The target is colipase-like protein 2, with the sequence: MATTFALLVGVLLHCWGAHSLHTKNDRDRCFHHSECRSDCCLMDLDVGGAFCAPKGRITMACLPQTKGATNIICPCRIGLTCTSKDQMCPRRCHMI

The starting design is a minibinder with the sequence: NNHNYIPTSAERFILRLINRILRFVKREIKKEKKPHIKKQYEKVYKDLQDLKKKIEKGEIENSSESEKKLIDIKNKLDDADHQ

Structure prediction before any mutation:
Amino acid sequence: MATTFALLVGVLLHCWGAHSLHTKNDRDRCFHHSECRSDCCLMDLDVGGAFCAPKGRITMACLPQTKGATNIICPCRIGLTCTSKDQMCPRRCHMI
Amino acid sequence: NNHNYIPTSAERFILRLINRILRFVKREIKKEKKPHIKKQYEKVYKDLQDLKKKIEKGEIENSSESEKKLIDIKNKLDDADHQ
């Protein structure tokens, strides 16, 4: 009983760890947004690869979430919008 | 457009991102051994150079359109990078 339960739990945890969504912490290596608690998998353009990063806070630079696997710059946190003051300024996170 | 066009702050921000991506893609081209993937990276490199030139000449209507074009190219990069 106990040995069978431990083996089943071990197999489920292994599979869920491989397929679990939104479980990786900031700075963890990622291949897709869905792996990250933040929902942002950010490219490291200097070294290569990507890592989980927080979404933008108020006043931080931003771009929309890519439809692909990784971002160049993370989008804004929930409750913020990625807009610019005018066409001459970069987009930043603002209160909705 | 004019030979004296000065990019806006928004455009300069996008140009800095483009330059970083160009350096990344150039490194990937050098180390890629599969011809069809290498060709995909080379297309991304050319598209980024073309976008950069258009922004520098003031040929893109606004920074939102420049961002859209950059994101479209990034999606092509993802396709090459994940093969």

All structures and binding effects described here are computed, not measured.

The first design carries S9A + K43Q. Binder Ser9, in helix 1, makes a backbone-to-backbone hydrogen bond with target Met88, while binder Lys43, in helix 2, has no lasting contact with the target. The pair leaves predicted binding essentially where it was. Ala9 keeps the bond, which needs no side chain, and Gln43 also stays off the target. Elsewhere, binder Asp78 loses its hydrogen bond to the backbone of target Ala69. The starting design remains the parent.

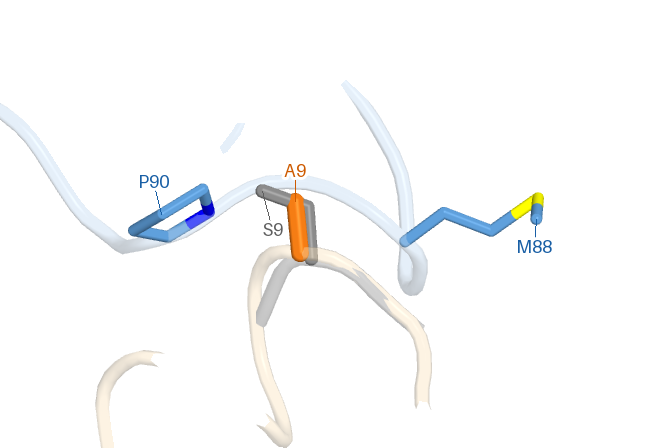
S9A beside target Met88 and Pro90, with the old side chain in gray, the new one in orange and target residues in blue. Each close-up shows one of several predicted models, with close polar atoms joined by dashes; the discussion ignores those that don't recur across predictions.

N75D changes a helix 3 asparagine that only grazes target Thr66, Lys67 and Gly68. The predicted consequence for complex formation is negligible, and the mutation is set aside. Asp75 rests against Lys67 and hydrogen bonds to the backbone of Lys67 and Gly68. These bonds may only just repay the cost of drawing a carboxylate out of water.

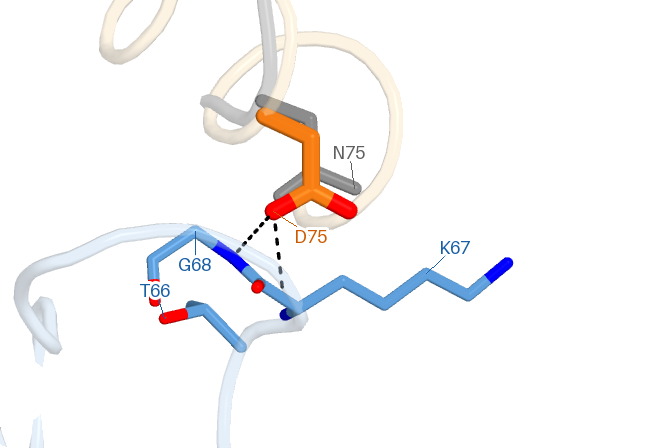
N75D with target loop residues Thr66, Lys67 and Gly68.

S9A alone removes the hydroxyl from the serine whose backbone pairs with target Met88. Computed affinity shows no real departure from the parent, which stands. The backbone bond is intact, suggesting that the hydroxyl contributes little.

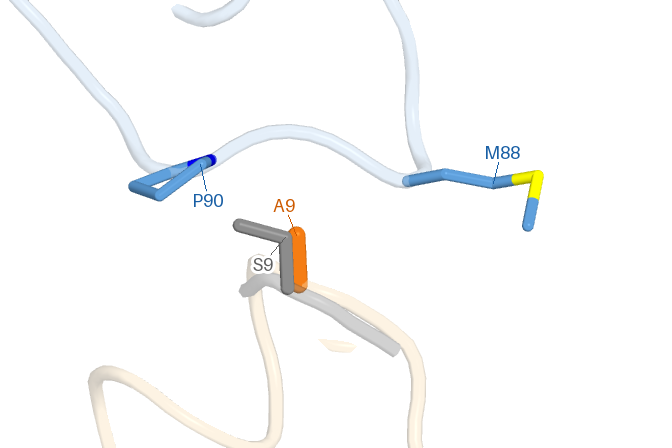
The single mutation S9A near target Met88 and Pro90.

I21M replaces a helix 1 isoleucine that lies against target Leu45 and Ile72. With this mutation, affinity is predicted to increase, and the design becomes the parent. Met21 touches the same hydrophobic residues, while binder Leu17 loses contact with Ile72. No new partner explains the gain, but the longer, flexible methionine may fit this surface better, and it generally suits a helix better than a beta-branched residue does.

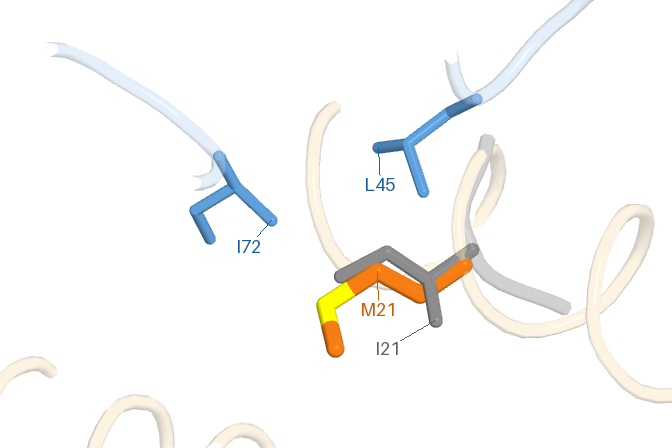
I21M with target Leu45 and Ile72.

M21V + D78Y alters both contacting helices. Binder Met21 meets target Leu45 and Ile72, and binder Asp78 hydrogen bonds to target Thr70 and the backbone of Ala69. Relative to the parent, modelled binding deteriorates, so neither mutation is kept. Val21 reaches Leu45 but not Ile72, and Tyr78 leans on Ala69 without the aspartate's bonds. Binder Leu17 and Lys74 also shift their contacts. Valine may be too short or tyrosine too bulky, and this design cannot separate the two.

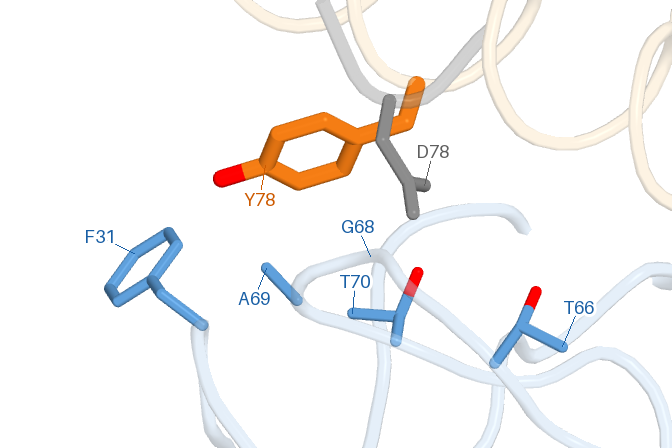
D78Y among target Phe31, Thr66, Gly68, Ala69 and Thr70.

F24L + I71L replaces binder Phe24, which contacts target Met43 and Leu45 from helix 1, and binder Ile71, which lightly touches target Pro64 and Thr66 from helix 3. The prediction on this target is an improvement, and both mutations enter the parent. Leu24 sits against target Leu45 and Gly48, and Leu71 settles more firmly onto Pro64, although binder Arg27 loses its bond to the Leu45 backbone. Leucine's shape probably fits one or both sites better, but neither mutation can be credited alone.

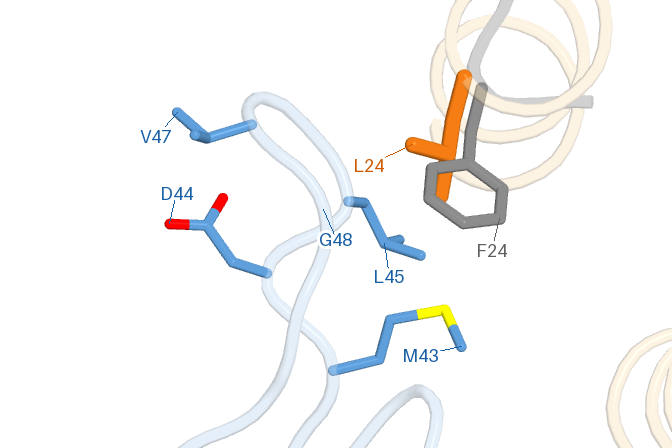
F24L with target Met43, Asp44, Leu45, Val47 and Gly48.

S64D puts a negative charge on helix 3, where binder Ser64 just brushes target Arg91. It moves predicted binding basically nowhere and is not retained. Asp64 does form a salt bridge with Arg91, but binder Glu67 already pairs with that arginine, so another acid may have little to add.

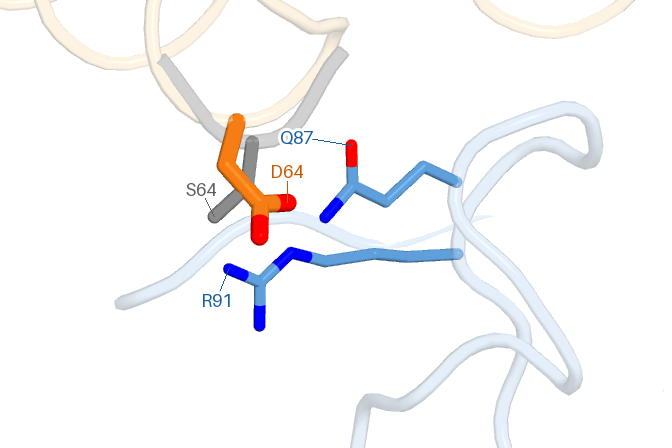
S64D near target Gln87 and Arg91.

N75D returns on a parent that now holds I21M + F24L + I71L, with binder Asn75 still skimming target Thr66, Lys67 and Gly68. The computed consequence for complex formation is a gain, and the mutation is carried forward. Here Asp75 hydrogen bonds to Thr66. Binder Lys74 also bonds to Thr66, giving up a bond to target Thr70 and contact with target Met43, while binder Asp78 closes against Thr70. Since the same mutation is neutral on the starting design, its value seems to depend on the surrounding residues, perhaps through how they seat helix 3 against this loop.

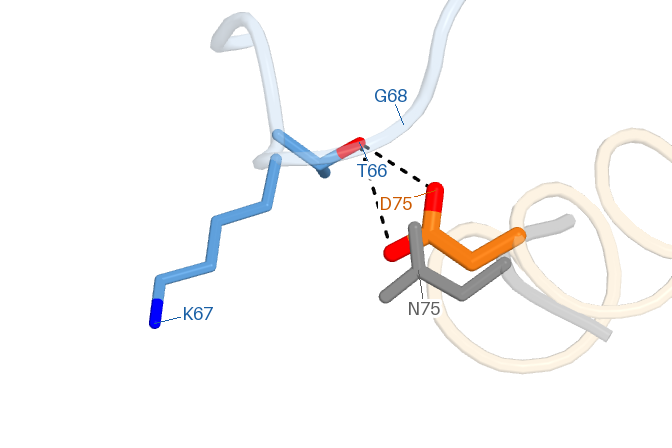
N75D on the updated parent, with target Thr66, Lys67 and Gly68.

N62S shortens a binder loop residue that rests on target Gln87. Predicted affinity is level with that of the parent, so Asn62 stays. Ser62 hardly reaches Gln87, which suggests that this side-chain contact is worth little.

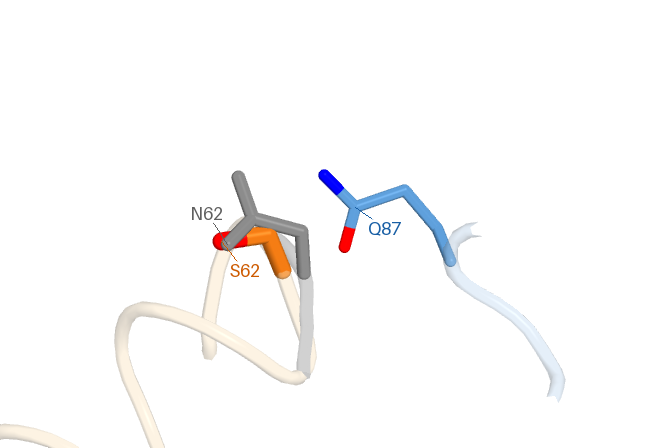
N62S next to target Gln87.

R20M removes the charge from binder Arg20, a helix 1 residue that lies along target Leu45 and forms a salt bridge with target Asp46. Affinity is expected to stay put, and the parent is unchanged. Met20 keeps the Leu45 contact without the salt bridge. The charge pair may be dispensable, or better nonpolar packing may offset its loss.

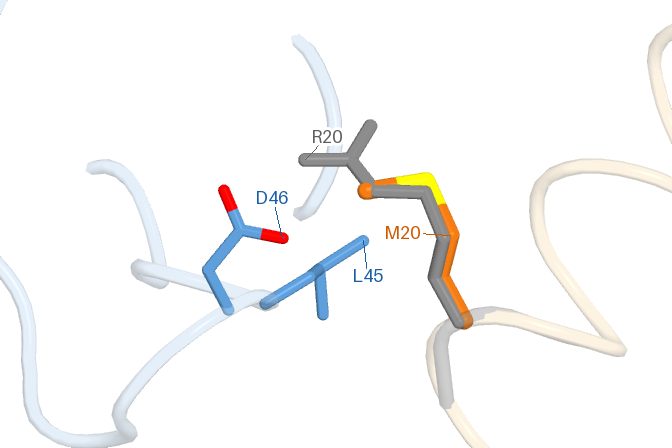
R20M with target Leu45 and Asp46.

F13D places an acid in helix 1, where binder Phe13 nestles against target Ala61, Ile73 and Pro90. Compared with the parent, predicted binding weakens, and Phe13 is retained. Asp13 makes only glancing contact with Pro90. Binder Ala10 also loses its packing against target Met88, and binder Leu71 and Lys74 let go of target Thr66. The likely cause is that a small, charged group cannot cover the nonpolar patch that the aromatic ring fills.

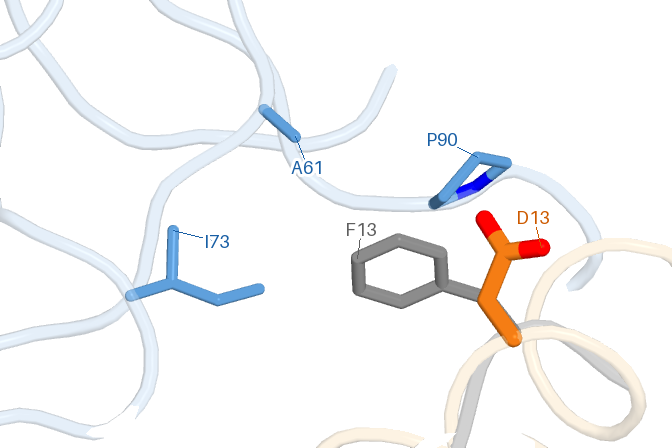
F13D with target Ala61, Ile73 and Pro90.

S9I brings a larger hydrophobic side chain to the binder position that pairs with the backbone of target Met88. The predicted result is a wash, so Ser9 stays. Ile9 preserves the bond, and both it and binder Ala10 pick up contact with target Pro90. With serine, alanine and isoleucine all faring alike, this position appears to work through its backbone.

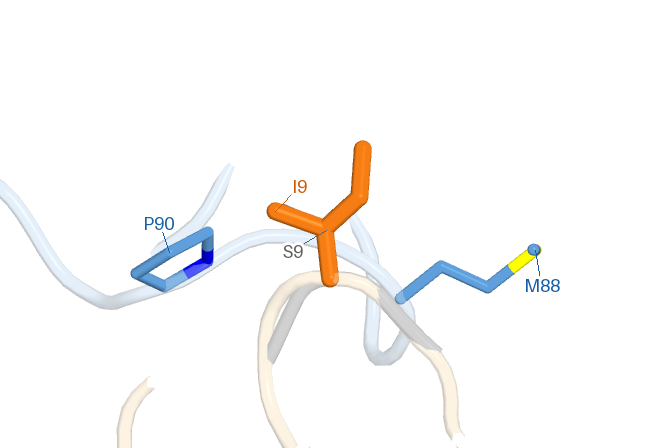
S9I beside target Met88 and Pro90.

M21A + N62D trims the binder methionine that spans target Leu45 and Ile72, and charges the binder asparagine that touches target Gln87. Together they push predicted binding downward, and both are dropped. Ala21 scarcely reaches Leu45, Asp62 has no stable target contact, and binder Leu71, Lys74 and Asp75 all lose target Thr66. The tolerance of N62S points toward lost hydrophobic packing at position 21 as the cause, though a penalty from the new charge cannot be excluded.

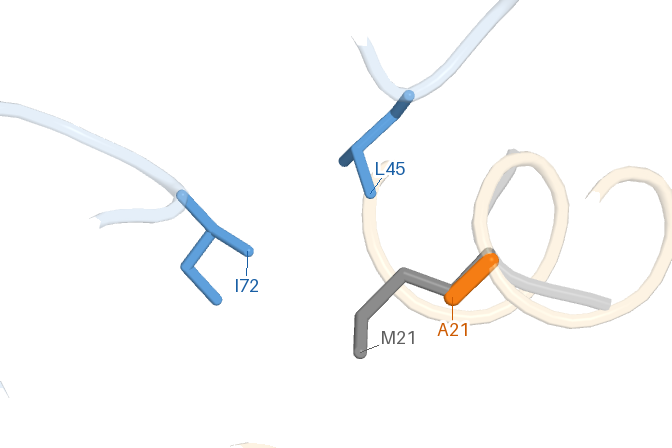
M21A with target Leu45 and Ile72.

R20K exchanges one basic residue for another where binder Arg20 contacts target Leu45 and Asp46. Modelled affinity does not depart appreciably from the parent, which keeps its arginine. Lys20 reproduces both the packing and the salt bridge. Arginine, lysine and methionine all offer Leu45 a long nonpolar stretch, which may be why they are interchangeable.

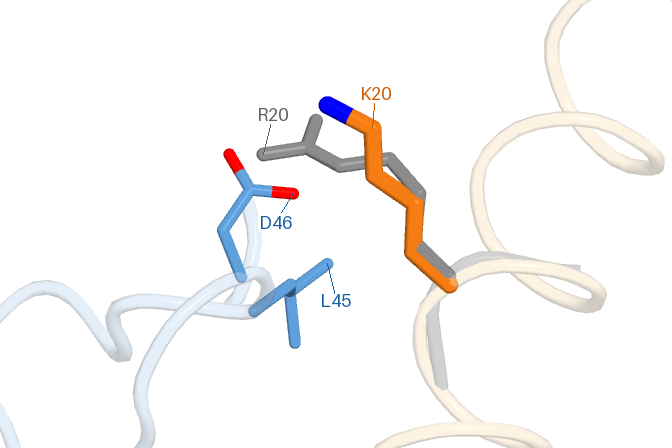
R20K alongside target Leu45 and Asp46.

D78A removes the helix 3 carboxylate that sits against target Ala69 and Thr70 and hydrogen bonds to both. Affinity is predicted to hold steady, and the mutation is not adopted. Ala78 makes only faint contact with target Met43, Ala69 and Thr70, while binder Leu71 gains target Leu63 and binder Lys74 regains Met43. These contacts may compensate, or the aspartate's bonds may be worth little more than those it would make with water.

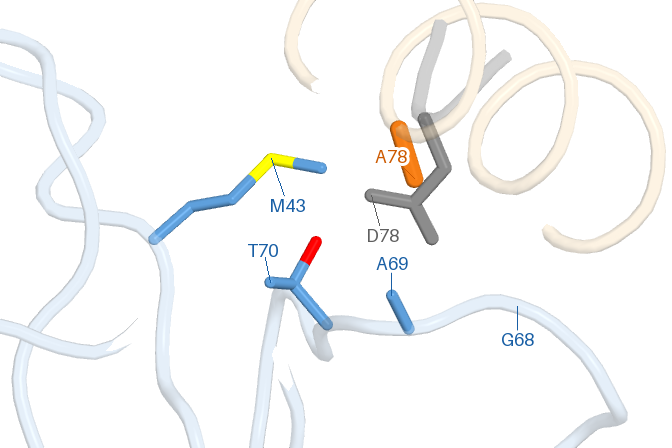
D78A with target Met43, Gly68, Ala69 and Thr70.

L24A + R27Y changes neighboring turns of helix 1, where binder Leu24 touches target Leu45 and binder Arg27 hydrogen bonds to the backbone of target Asp46. Relative to the parent, computed binding deteriorates sharply, and the pair is discarded. Ala24 still touches Leu45, and Tyr27 lies against target Val47 without the backbone bond. Farther away, binder Leu17 moves from target Ile73 to Leu63, and binder Lys74 and Asp75 lose their bonds to target Thr66. Less bulk at position 24, the aromatic replacement at 27, or both may disturb how the whole binder sits.

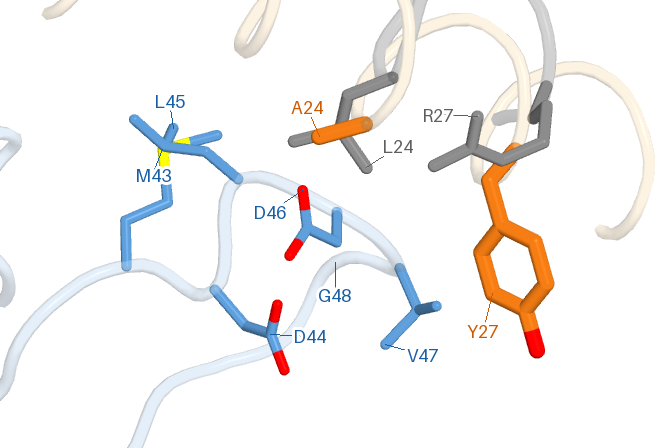
L24A + R27Y along the target segment from Met43 to Gly48.

T8S takes a methyl group from binder Thr8, a loop residue in contact with target Met88. The calculation calls its effect on binding a probable wash, and Thr8 remains. Ser8 maintains the contact, so the methyl seems unnecessary.

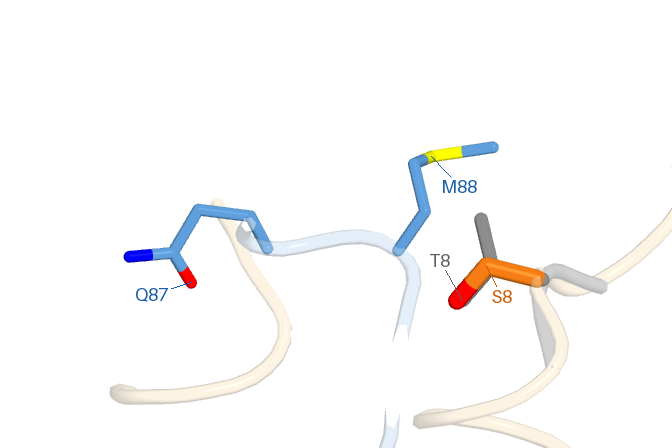
T8S near target Gln87 and Met88.

D78S substitutes a small polar residue for the binder aspartate bonded to target Ala69 and Thr70. It moves predicted binding in neither direction, and the parent stands. Ser78 keeps a hydrogen bond to Thr70, and binder Asp75 gains one to the backbone of target Gly68. As with alanine, binder Leu71 and Lys74 add contacts with target Leu63 and Met43, respectively. Position 78 apparently does not need its charge.

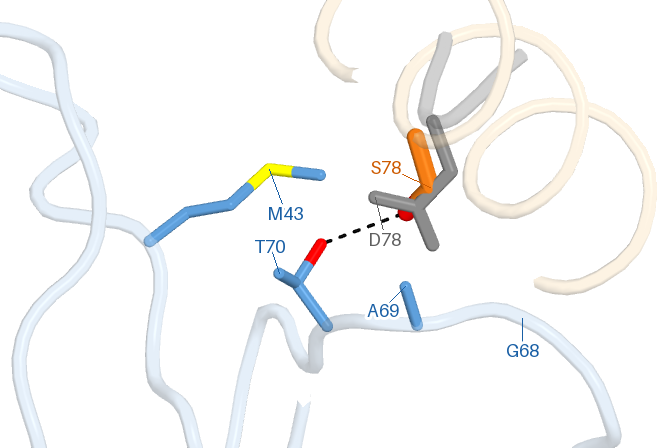
D78S with target Met43, Gly68, Ala69 and Thr70.

The best design carries I21M + F24L + I71L + N75D. It is predicted to bind far better than the starting design, and its interface is modelled with confidence. Its sequence is: NNHNYIPTSAERFILRLINRMLRLVKREIKKEKKPHIKKQYEKVYKDLQDLKKKIEKGEIENSSESEKKLLDIKDKLDDADHQ

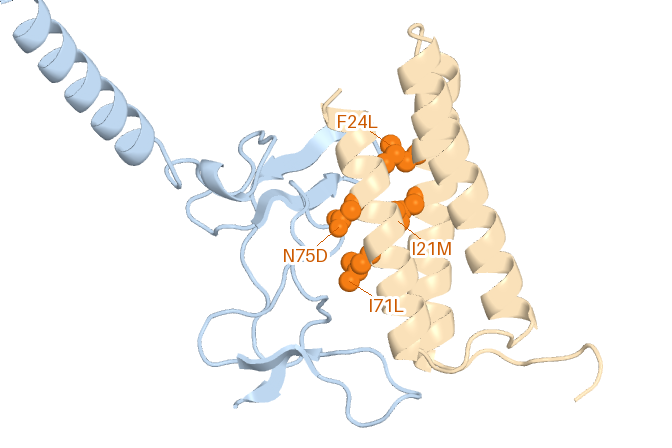
The final complex, with the target in pale blue, the binder in pale orange and the side chains changed by I21M + F24L + I71L + N75D as orange spheres.

The predictions favor a binder whose helix 1 covers the target's nonpolar surface with substantial hydrophobic side chains. Binder Phe13 serves target Ala61, Ile73 and Pro90, binder Met21 spans target Leu45 and Ile72, and binder Leu24 adds to the cover on Leu45. On helix 3, they favor Leu71 against target Pro64, a change tested only together with Leu24, and in that setting Asp75, which joins binder Lys74 in hydrogen bonding to target Thr66. Binder Arg27 is worth keeping for its bond to the target Asp46 backbone, though its own contribution is not isolated.

Binder positions 8, 9, 20, 62, 64 and 78 tolerate the single mutations tried, and extra contacts at 9 or 64 bring no predicted gain. A long side chain suffices at 20, and a small one at 78. The predictions argue against an acid in place of Phe13 and, on the evidence of paired mutations only, against short side chains at 21 or 24. Tyrosine at 27 or 78 and aspartate at 62 appear only in those weaker pairs and remain suspect.